# Reshaping a minibinder for a YqaJ viral recombinase domain-containing protein

Target sequence: MKGTLIKRASSLDAVSIESPMTGLGIPDVNYTHGWIECKALKAWPKGAEANPVRFPHAWTKEQQVWGYRREKRGGISLVCCKVSSTWFFFSATTLKVNNLWDNMTRPEMYQWSLKVFEKSLPQKELCEFLKSPYQI

Starting minibinder, 68 residues: PDELKRRLVEALGDDPRRRLIEEQGDAGVAVMLNALRRRGVDLDDPDAVRRAVAEILEQMPDSRFFRR

Structure prediction before any mutation:
């Protein structure tokens, strides 16, 4: 899923960060406007309508704090979750202040996201979102 | 857009969970508007916005307070 994101956001210099310093919590992807932490699941778990969806290798405390701190200082720090064919984008602050890290049902992922892309990740719409993800 | 932000703030009212949305800044506004649009809420109808916001806040589970 990270490779698709990088390809579709290549015009914004999206790159994988391959060697983050241990314990810093730096997100997987950097682009011209900020940072994106990525997780994926191939399918919705049974019971996802009523029970939190759990991701393999859940986010560390350092990852949660890093994104929150970056956004508090005026930066962009997003969390991208792909489940099946659906792409969800969250603010790291939303996840931290509402206790949503690895703690959302399927309806809650829709409820608390900044943006949802169904089935595909269209390059133009993705790049427009990534330039101004908090704009209403 | 500024009118939508104002209506959202007014719809939050005195609900104690309002702080959780306000602490998010512009991200909180964007999240709530995305949710209202997904629900098919008529954003030009202030009463519809107020009702939908109230429903969203009421659906926040108590586990947010015990699991943080």
């Amino acid at each position: 899923m990270k490779g698709t994101l990088i390809k579709r956001a290549s015009s914004l210099d999206a790159v994988s960060i391959e060697s983050p310093m241990t314990g810093l919590g730096i997100p997987d992807v950097n682009y011209t406007h900020g940072w994106i932490e990525c997780k994926a699941l191939k399918a919705w778990p049974k019971g996802a309508e009523a029970n939190p969806v759990r991701f393999p290798h859940a986010w560390t405390k350092e990852q949660q704090v890093w994104g929150y701190r970056r956004e508090k200082r005026g930066g962009i720090s997003l969390v991208c979750c792909k489940v099946s064919s659906t792409w969800f984008f969250f603010s790291a602050t939303t996840l931290k202040v509402n206790n949503l890290w690895d703690n959302m049902t399927r309806p809650e992922m829709y409820q608390w996201s900044l943006k949802v892309f169904e089935k595909s990740l269209p390059q133009k719409e993705l790049c427009e979102f990534l330039k101004s993800p908090y704009q209403i | 857009p500024d009118e939508l932000k104002r209506r959202l703030v007014e719809a939050l009212g005195d609900d104690p969970r309002r702080r959780l949305i306000e602490e998010q800044g512009d991200a909180g506004v964007a999240v709530m508007l995305n949710a209202l649009r997904r629900r098919g809420v008529d954003l030009d109808d202030p009463d519809a916005v107020r009702r939908a916001v109230a429903e969203i806040l009421e659906q926040m589970p108590d586990s947010r307070f015990f699991r943080r």

The starting binder meets a target site built from helices, strands and loops. Its helix 2 lies against the target's Thr93, Thr94 and Val97, while helix 3 runs from Tyr110, Trp112 and Leu114 to Tyr134 and Ile136 at the chain's end. Helix 4 reaches the target's Gln111, and the following loop reaches Leu100 and Glu108. All structures and outcomes here are computed by a predictive model, not measured.

## Arg64Lys

What happens when one positive side chain replaces another in the binder's tail loop? With Arg64Lys, the design ranks about the same, and the starting design stays. Lysine keeps arginine's contact with the target's Leu100 and its salt bridge to Glu108. An added hydrogen bond to the Asn103 backbone brings no evident gain.

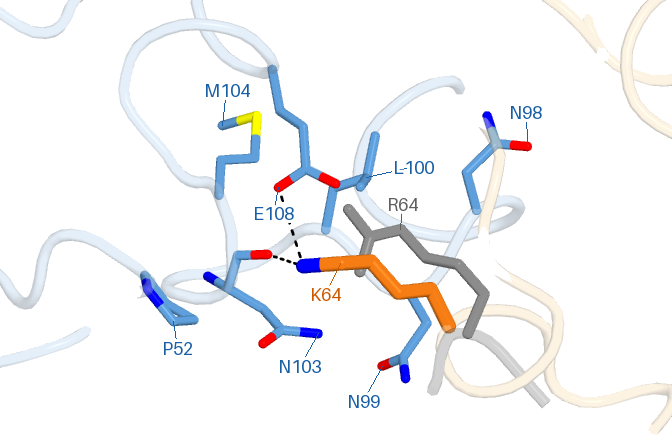
Arg64Lys near the target's Leu100, Asn103 and Glu108, with the old side chain gray, the new one orange and target residues blue. Each close-up shows one of several predicted models, with close polar atoms joined by dashes; only those that persist from model to model count as bonds in the text.

## Gly13Ala/Gln24Phe/Asn34Gly/Ser63His

How does the binder respond to two loop changes and one each in helices 2 and 3? It is a poorer predicted binder, and the model cannot place it reliably. Gln24 had hydrogen-bonded to the target's Thr94, and Asn34 to the Ser113 backbone. Neither phenylalanine nor glycine has a side chain for that job, a plausible cause, though no single change is isolated.

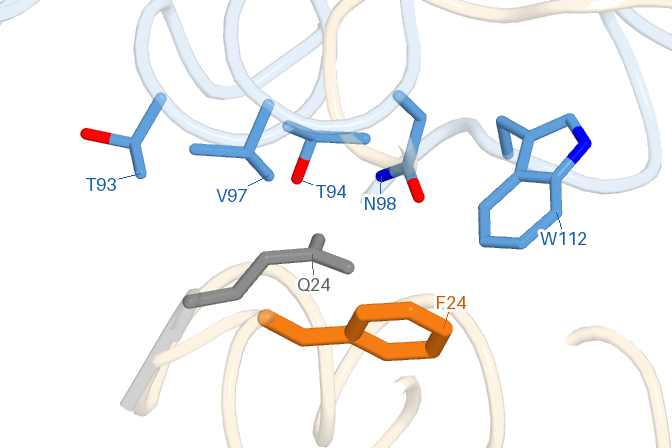
Gln24Phe, overlaid on the earlier design's pose, near the target's Thr93, Thr94 and Val97.

## Ile56Met

Does methionine suit position 56 in helix 4? Ile56Met ranks worse, with no trustworthy binding pose. Isoleucine had rested against the target's Gln111. Its compact, branched shape may fit there better than a long, flexible chain.

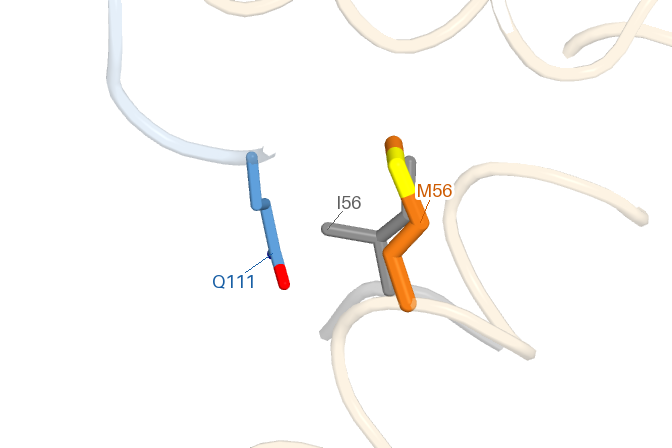
Ile56Met beside the target's Gln111.

## Leu57Tyr

What about an aromatic ring at the next position? The modelled interface improves, making Leu57Tyr the best design so far. Leucine had no lasting target contact, whereas tyrosine reaches the target's Trp112, probably offering that large ring more surface to lie against. The binder's Met32 also gains contact with Trp112 as Ile21 loses it, and Gln24 shifts its hydrogen bond from the target's Thr94 to Asn98.

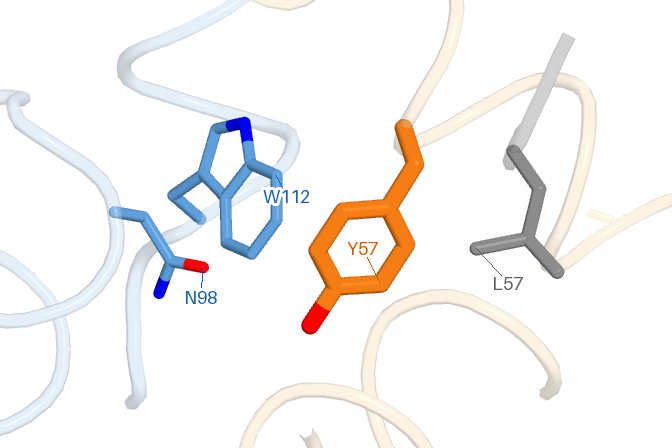
Leu57Tyr with the target's Asn98 and Trp112.

## Lys5Ile/Gln24Phe/Tyr57Leu/Asp62Pro

What follows when leucine returns to position 57 alongside three other changes? The design ranks far worse, and its placement becomes uncertain. It gives up the tyrosine that met the target's Trp112, the glutamine that bonded to Asn98, and the aspartate that bonded to Asn99 and Asn103. Any of these losses could contribute.

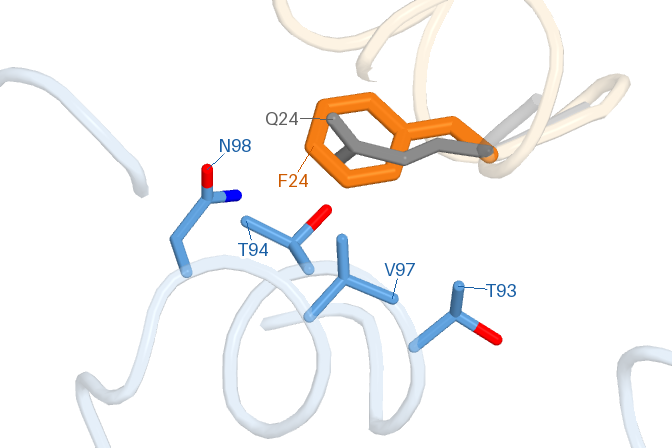
Gln24Phe near the target's Thr93, Thr94, Val97 and Asn98.

## Ala30Trp

How does a large side chain fare at position 30 in helix 3? Ala30Trp is computed to be unfavorable. Alanine sat against the target's Tyr134. Tryptophan instead touches Leu114, Gln135 and Ile136 and hydrogen-bonds to the Leu114 backbone. Despite these additions, its bulk may keep the helix from settling close to the target.

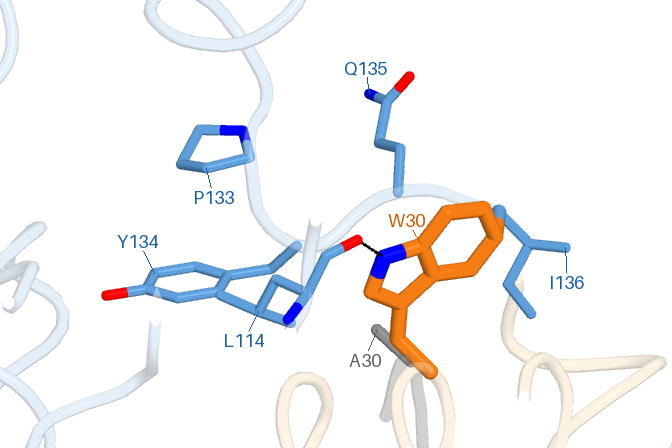
Ala30Trp among the target's Leu114, Tyr134, Gln135 and Ile136.

## Val29Tyr/Ile56Val/Glu58Ala/Arg64Lys

What do changes across helix 3, helix 4 and the tail do together? They give a better predicted binder, and all are carried forward. Tyr29 grazes the target's Ile136, and Lys64 meets Asn99 and Asn103, where their predecessors had no stable contact. Val56 keeps isoleucine's contacts with Gln111 and Trp112, while position 58 stays off the target. The binder's Gln24 regains its bond to Thr94, and Tyr57 gains one to Asn98. No single change can be credited.

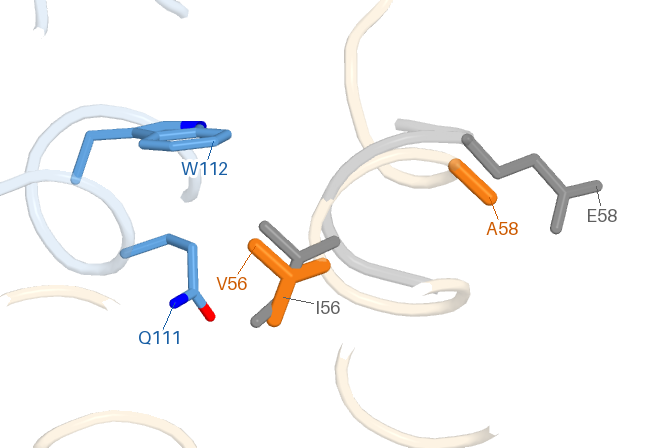
Ile56Val and Glu58Ala, with the target's Gln111 and Trp112.

## Ile21Leu

Does swapping isoleucine for its isomer in helix 2 matter? Ile21Leu is expected to be a weaker binder. Neither residue holds a contact with the target here, so the contacts do not explain the result.

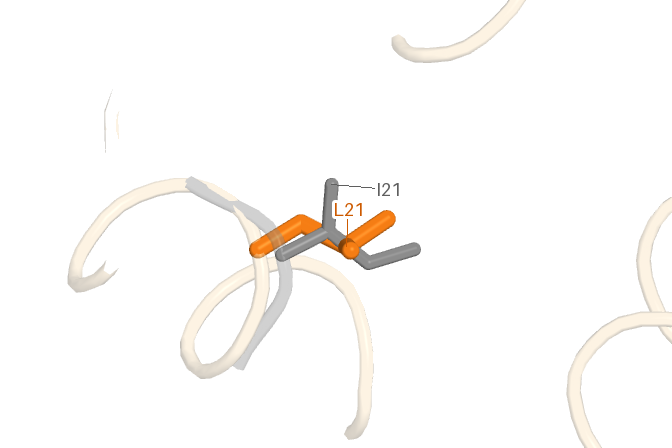
Ile21Leu, with no target residue near enough to draw.

## Ile21Leu/Leu33Ala/Val56Ile/Phe65Leu

And if the same swap comes with three others? This design ranks better and becomes the best design so far. Leu21 remains off the target, Ala33 still touches the target's Ile136, and Ile56 retains Gln111 and Trp112. Leu65 only brushes Asn98, which phenylalanine lay against.

Elsewhere, the binder's Leu4 reaches Ile136, Leu20 reaches Val97 and Asn34 bonds to the Ser113 backbone, while Asp26 leaves Tyr134 and Tyr57 loses its bond to Asn98. The gain may reflect a subtle reseating of the whole binder.

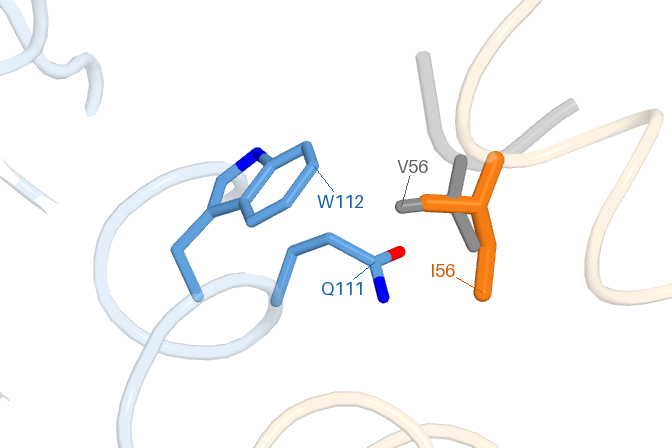
Val56Ile beside the target's Gln111 and Trp112.

## Glu23Asp/Ala27Met/Met32Ile/Arg37Phe

What comes of shortening an acid in helix 2 while altering helix 3? The modelled interface deteriorates. Asp23 keeps a backbone hydrogen bond to the target's Lys72 but loses glutamate's bond to Tyr68 and contact with Val97. Phe37 cannot replace arginine's bond to the Ile136 backbone. Ile32 still meets Trp112, and Met27 extends beyond Tyr134 to Glu71, Ser91 and Thr93. The polar losses may outweigh the added packing.

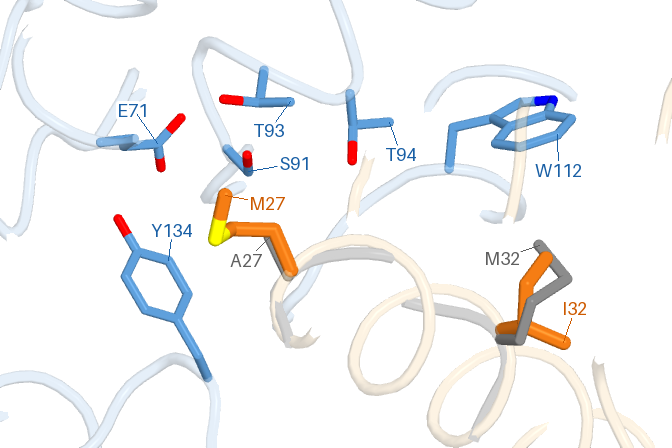
Ala27Met and Met32Ile near the target's Glu71, Ser91, Thr93, Trp112 and Tyr134.

## Pro1Leu/Glu23Gln/Gln24Gly/Ala33Leu

How do two new leucines combine with changes to neighbors in helix 2? The result is a far poorer predicted binder. Both leucines touch the target's Ile136, but Gln23 loses the bonds to Tyr68 and Lys72, and Gly24 loses the bond to Thr94. Both positions now merely skim Thr93 and Val97. The binder's Leu20 also leaves Val97, suggesting that helix 2 has loosened its hold.

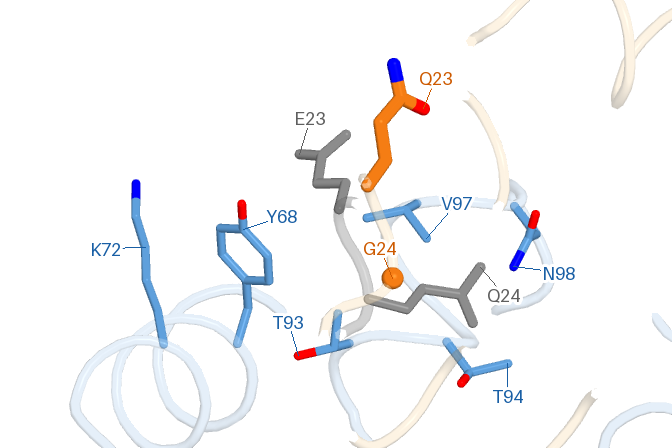
Gln24Gly and Glu23Gln near the target's Tyr68, Lys72, Thr94 and Val97.

## Leu20Glu/Ala30Lys/Leu65Phe/Arg67Ala

What if two helix positions gain charges while the tail changes too? The combination is computed to be strongly unfavorable. Glu20 largely loses leucine's hydrophobic contact with the target's Val97, and the tail positions lose their faint contacts. Lys30 bonds to the backbones of Pro133 and Gln135, but the binder's Asn34 loses hold of Ser113 and Leu114. As with tryptophan, a large residue at 30 may disturb helix 3, although it is not isolated here.

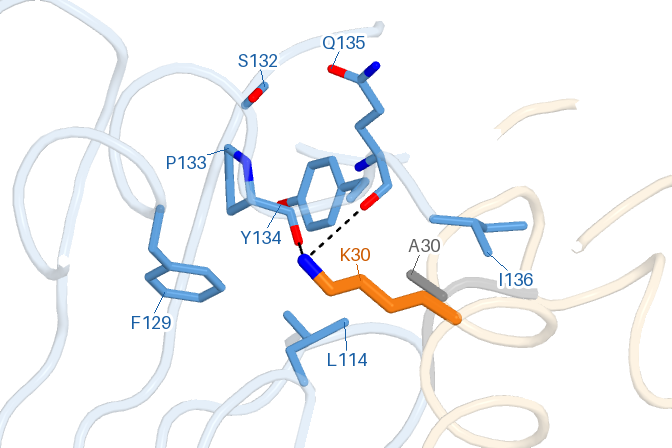
Ala30Lys near the target's Leu114, Pro133, Tyr134, Gln135 and Ile136.

## Glu23Asn/Met32Ile/Asn34Arg/Arg39Met

How does an amide at 23 fare with three changes in helix 3? This design is expected to be a much weaker binder. Arg34 keeps the bond to the target's Ser113 backbone and adds bonds to its side chain and the Tyr110 backbone, while Ile32 retains Trp112. However, Met39 loses contact with Gln111, and Asn23 loses the bonds to Tyr68 and Lys72. Position 23 is a recurring suspect.

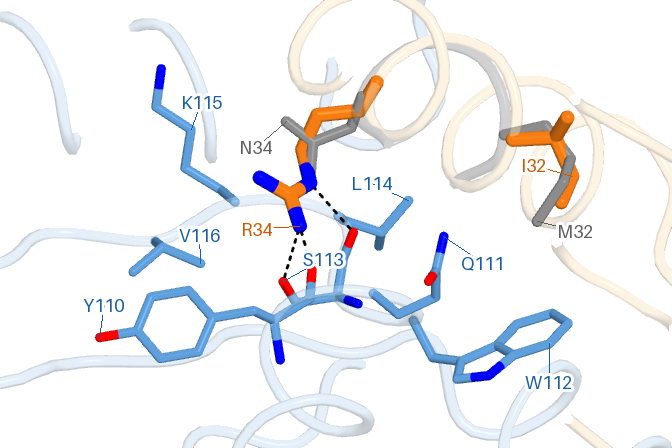
Asn34Arg and Met32Ile along the target's Tyr110, Trp112, Ser113 and Leu114.

## Glu23Tyr

What does changing position 23 alone do? Glu23Tyr ranks far worse. The backbone bond to the target's Lys72 survives, but the Tyr68 bond and Val97 contact disappear. Every replacement tried here loses that Tyr68 bond, which suggests that it needs both glutamate's reach and its carboxylate.

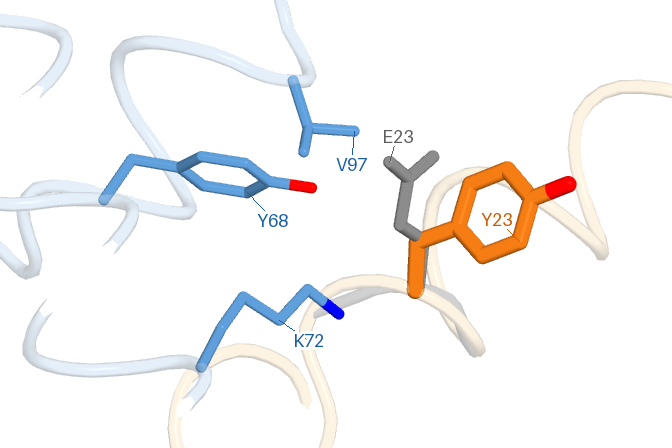
Glu23Tyr near the target's Tyr68, Lys72 and Val97.

## Arg39Lys

How does lysine compare with arginine at position 39 in helix 3? The modelled interface improves, and Arg39Lys becomes the best design so far. Arginine hydrogen-bonded to the target's Gln111, which lysine only grazes. That bond appears dispensable, but the contacts leave the gain unexplained.

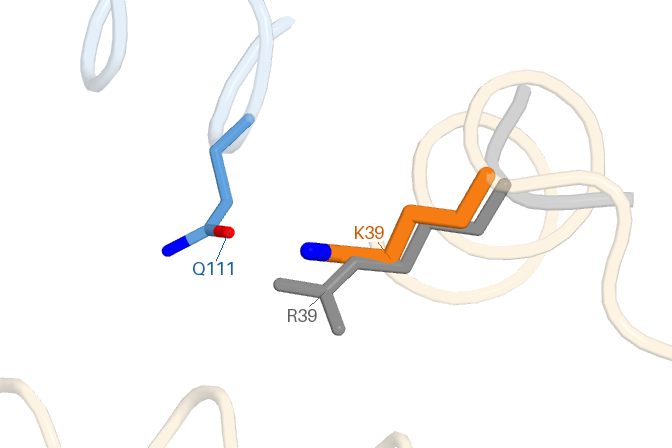
Arg39Lys beside the target's Gln111.

## Ala33Ser

Does adding a hydroxyl at position 33 in helix 3 make a difference? Ala33Ser ranks about the same and is not kept. Serine makes fuller contact with the target's Ile136 than alanine does, but forms no hydrogen bond to the target.

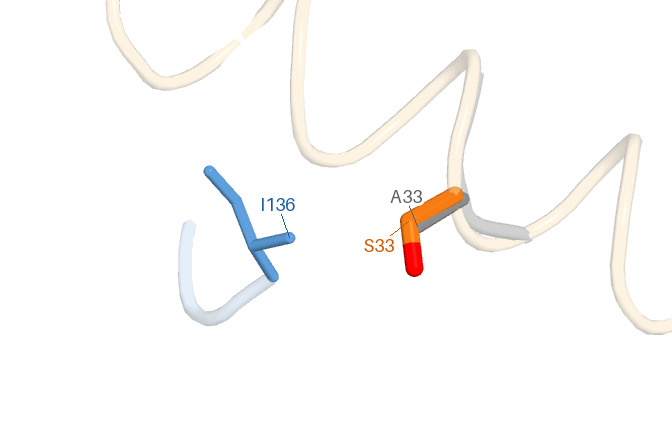
Ala33Ser beside the target's Ile136.

## The resulting design

The best design overall carries Ile21Leu/Val29Tyr/Leu33Ala/Arg39Lys/Leu57Tyr/Glu58Ala/Arg64Lys/Phe65Leu. It is a far better predicted binder than the start, with a confidently modelled interface.

Final sequence: PDELKRRLVEALGDDPRRRLLEEQGDAGYAVMANALRRKGVDLDDPDAVRRAVAEIYAQMPDSKLFRR

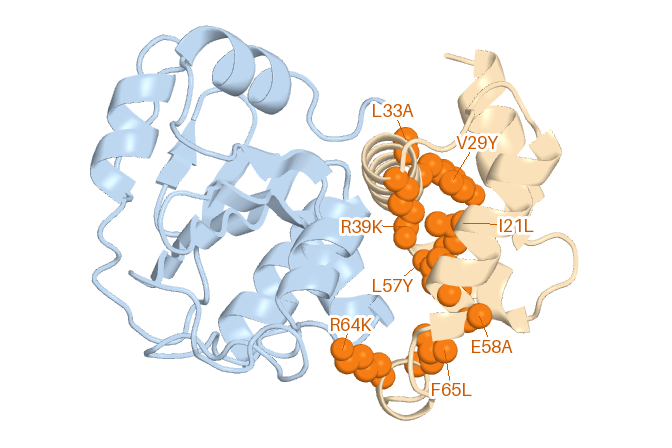
The final complex, with the target pale blue, the binder pale orange and side chains that differ from the start as orange spheres.

## What this target wants from a binder

On helix 2, the predictions favor glutamate at binder position 23, bonding to the target's Tyr68, with hydrophobic Leu20 against Val97. Gln24 adds bonds to Thr94 and Asn98, though its replacements appear only in combinations.

Around the target's Trp112, they favor an aromatic tyrosine at binder position 57, supported by Val31, Met32 and Met60. Position 56 appears to want branched isoleucine or valine.

On helix 3, they favor small side chains facing the target's Tyr134, with the evidence clearest for Ala30. The binder's Asn34 and Arg37 supply hydrogen bonds to the backbones of Ser113 and Ile136, and lysine is preferred to arginine at 39. In the tail, Lys64 pairs its positive charge with the target's Glu108.

The predictions argue against replacing Glu23, adding bulk at 30, putting methionine at 56, or trading established polar contacts for extra packing. Several designs gain contacts and still rank worse, so each new contact has to be weighed against what it displaces.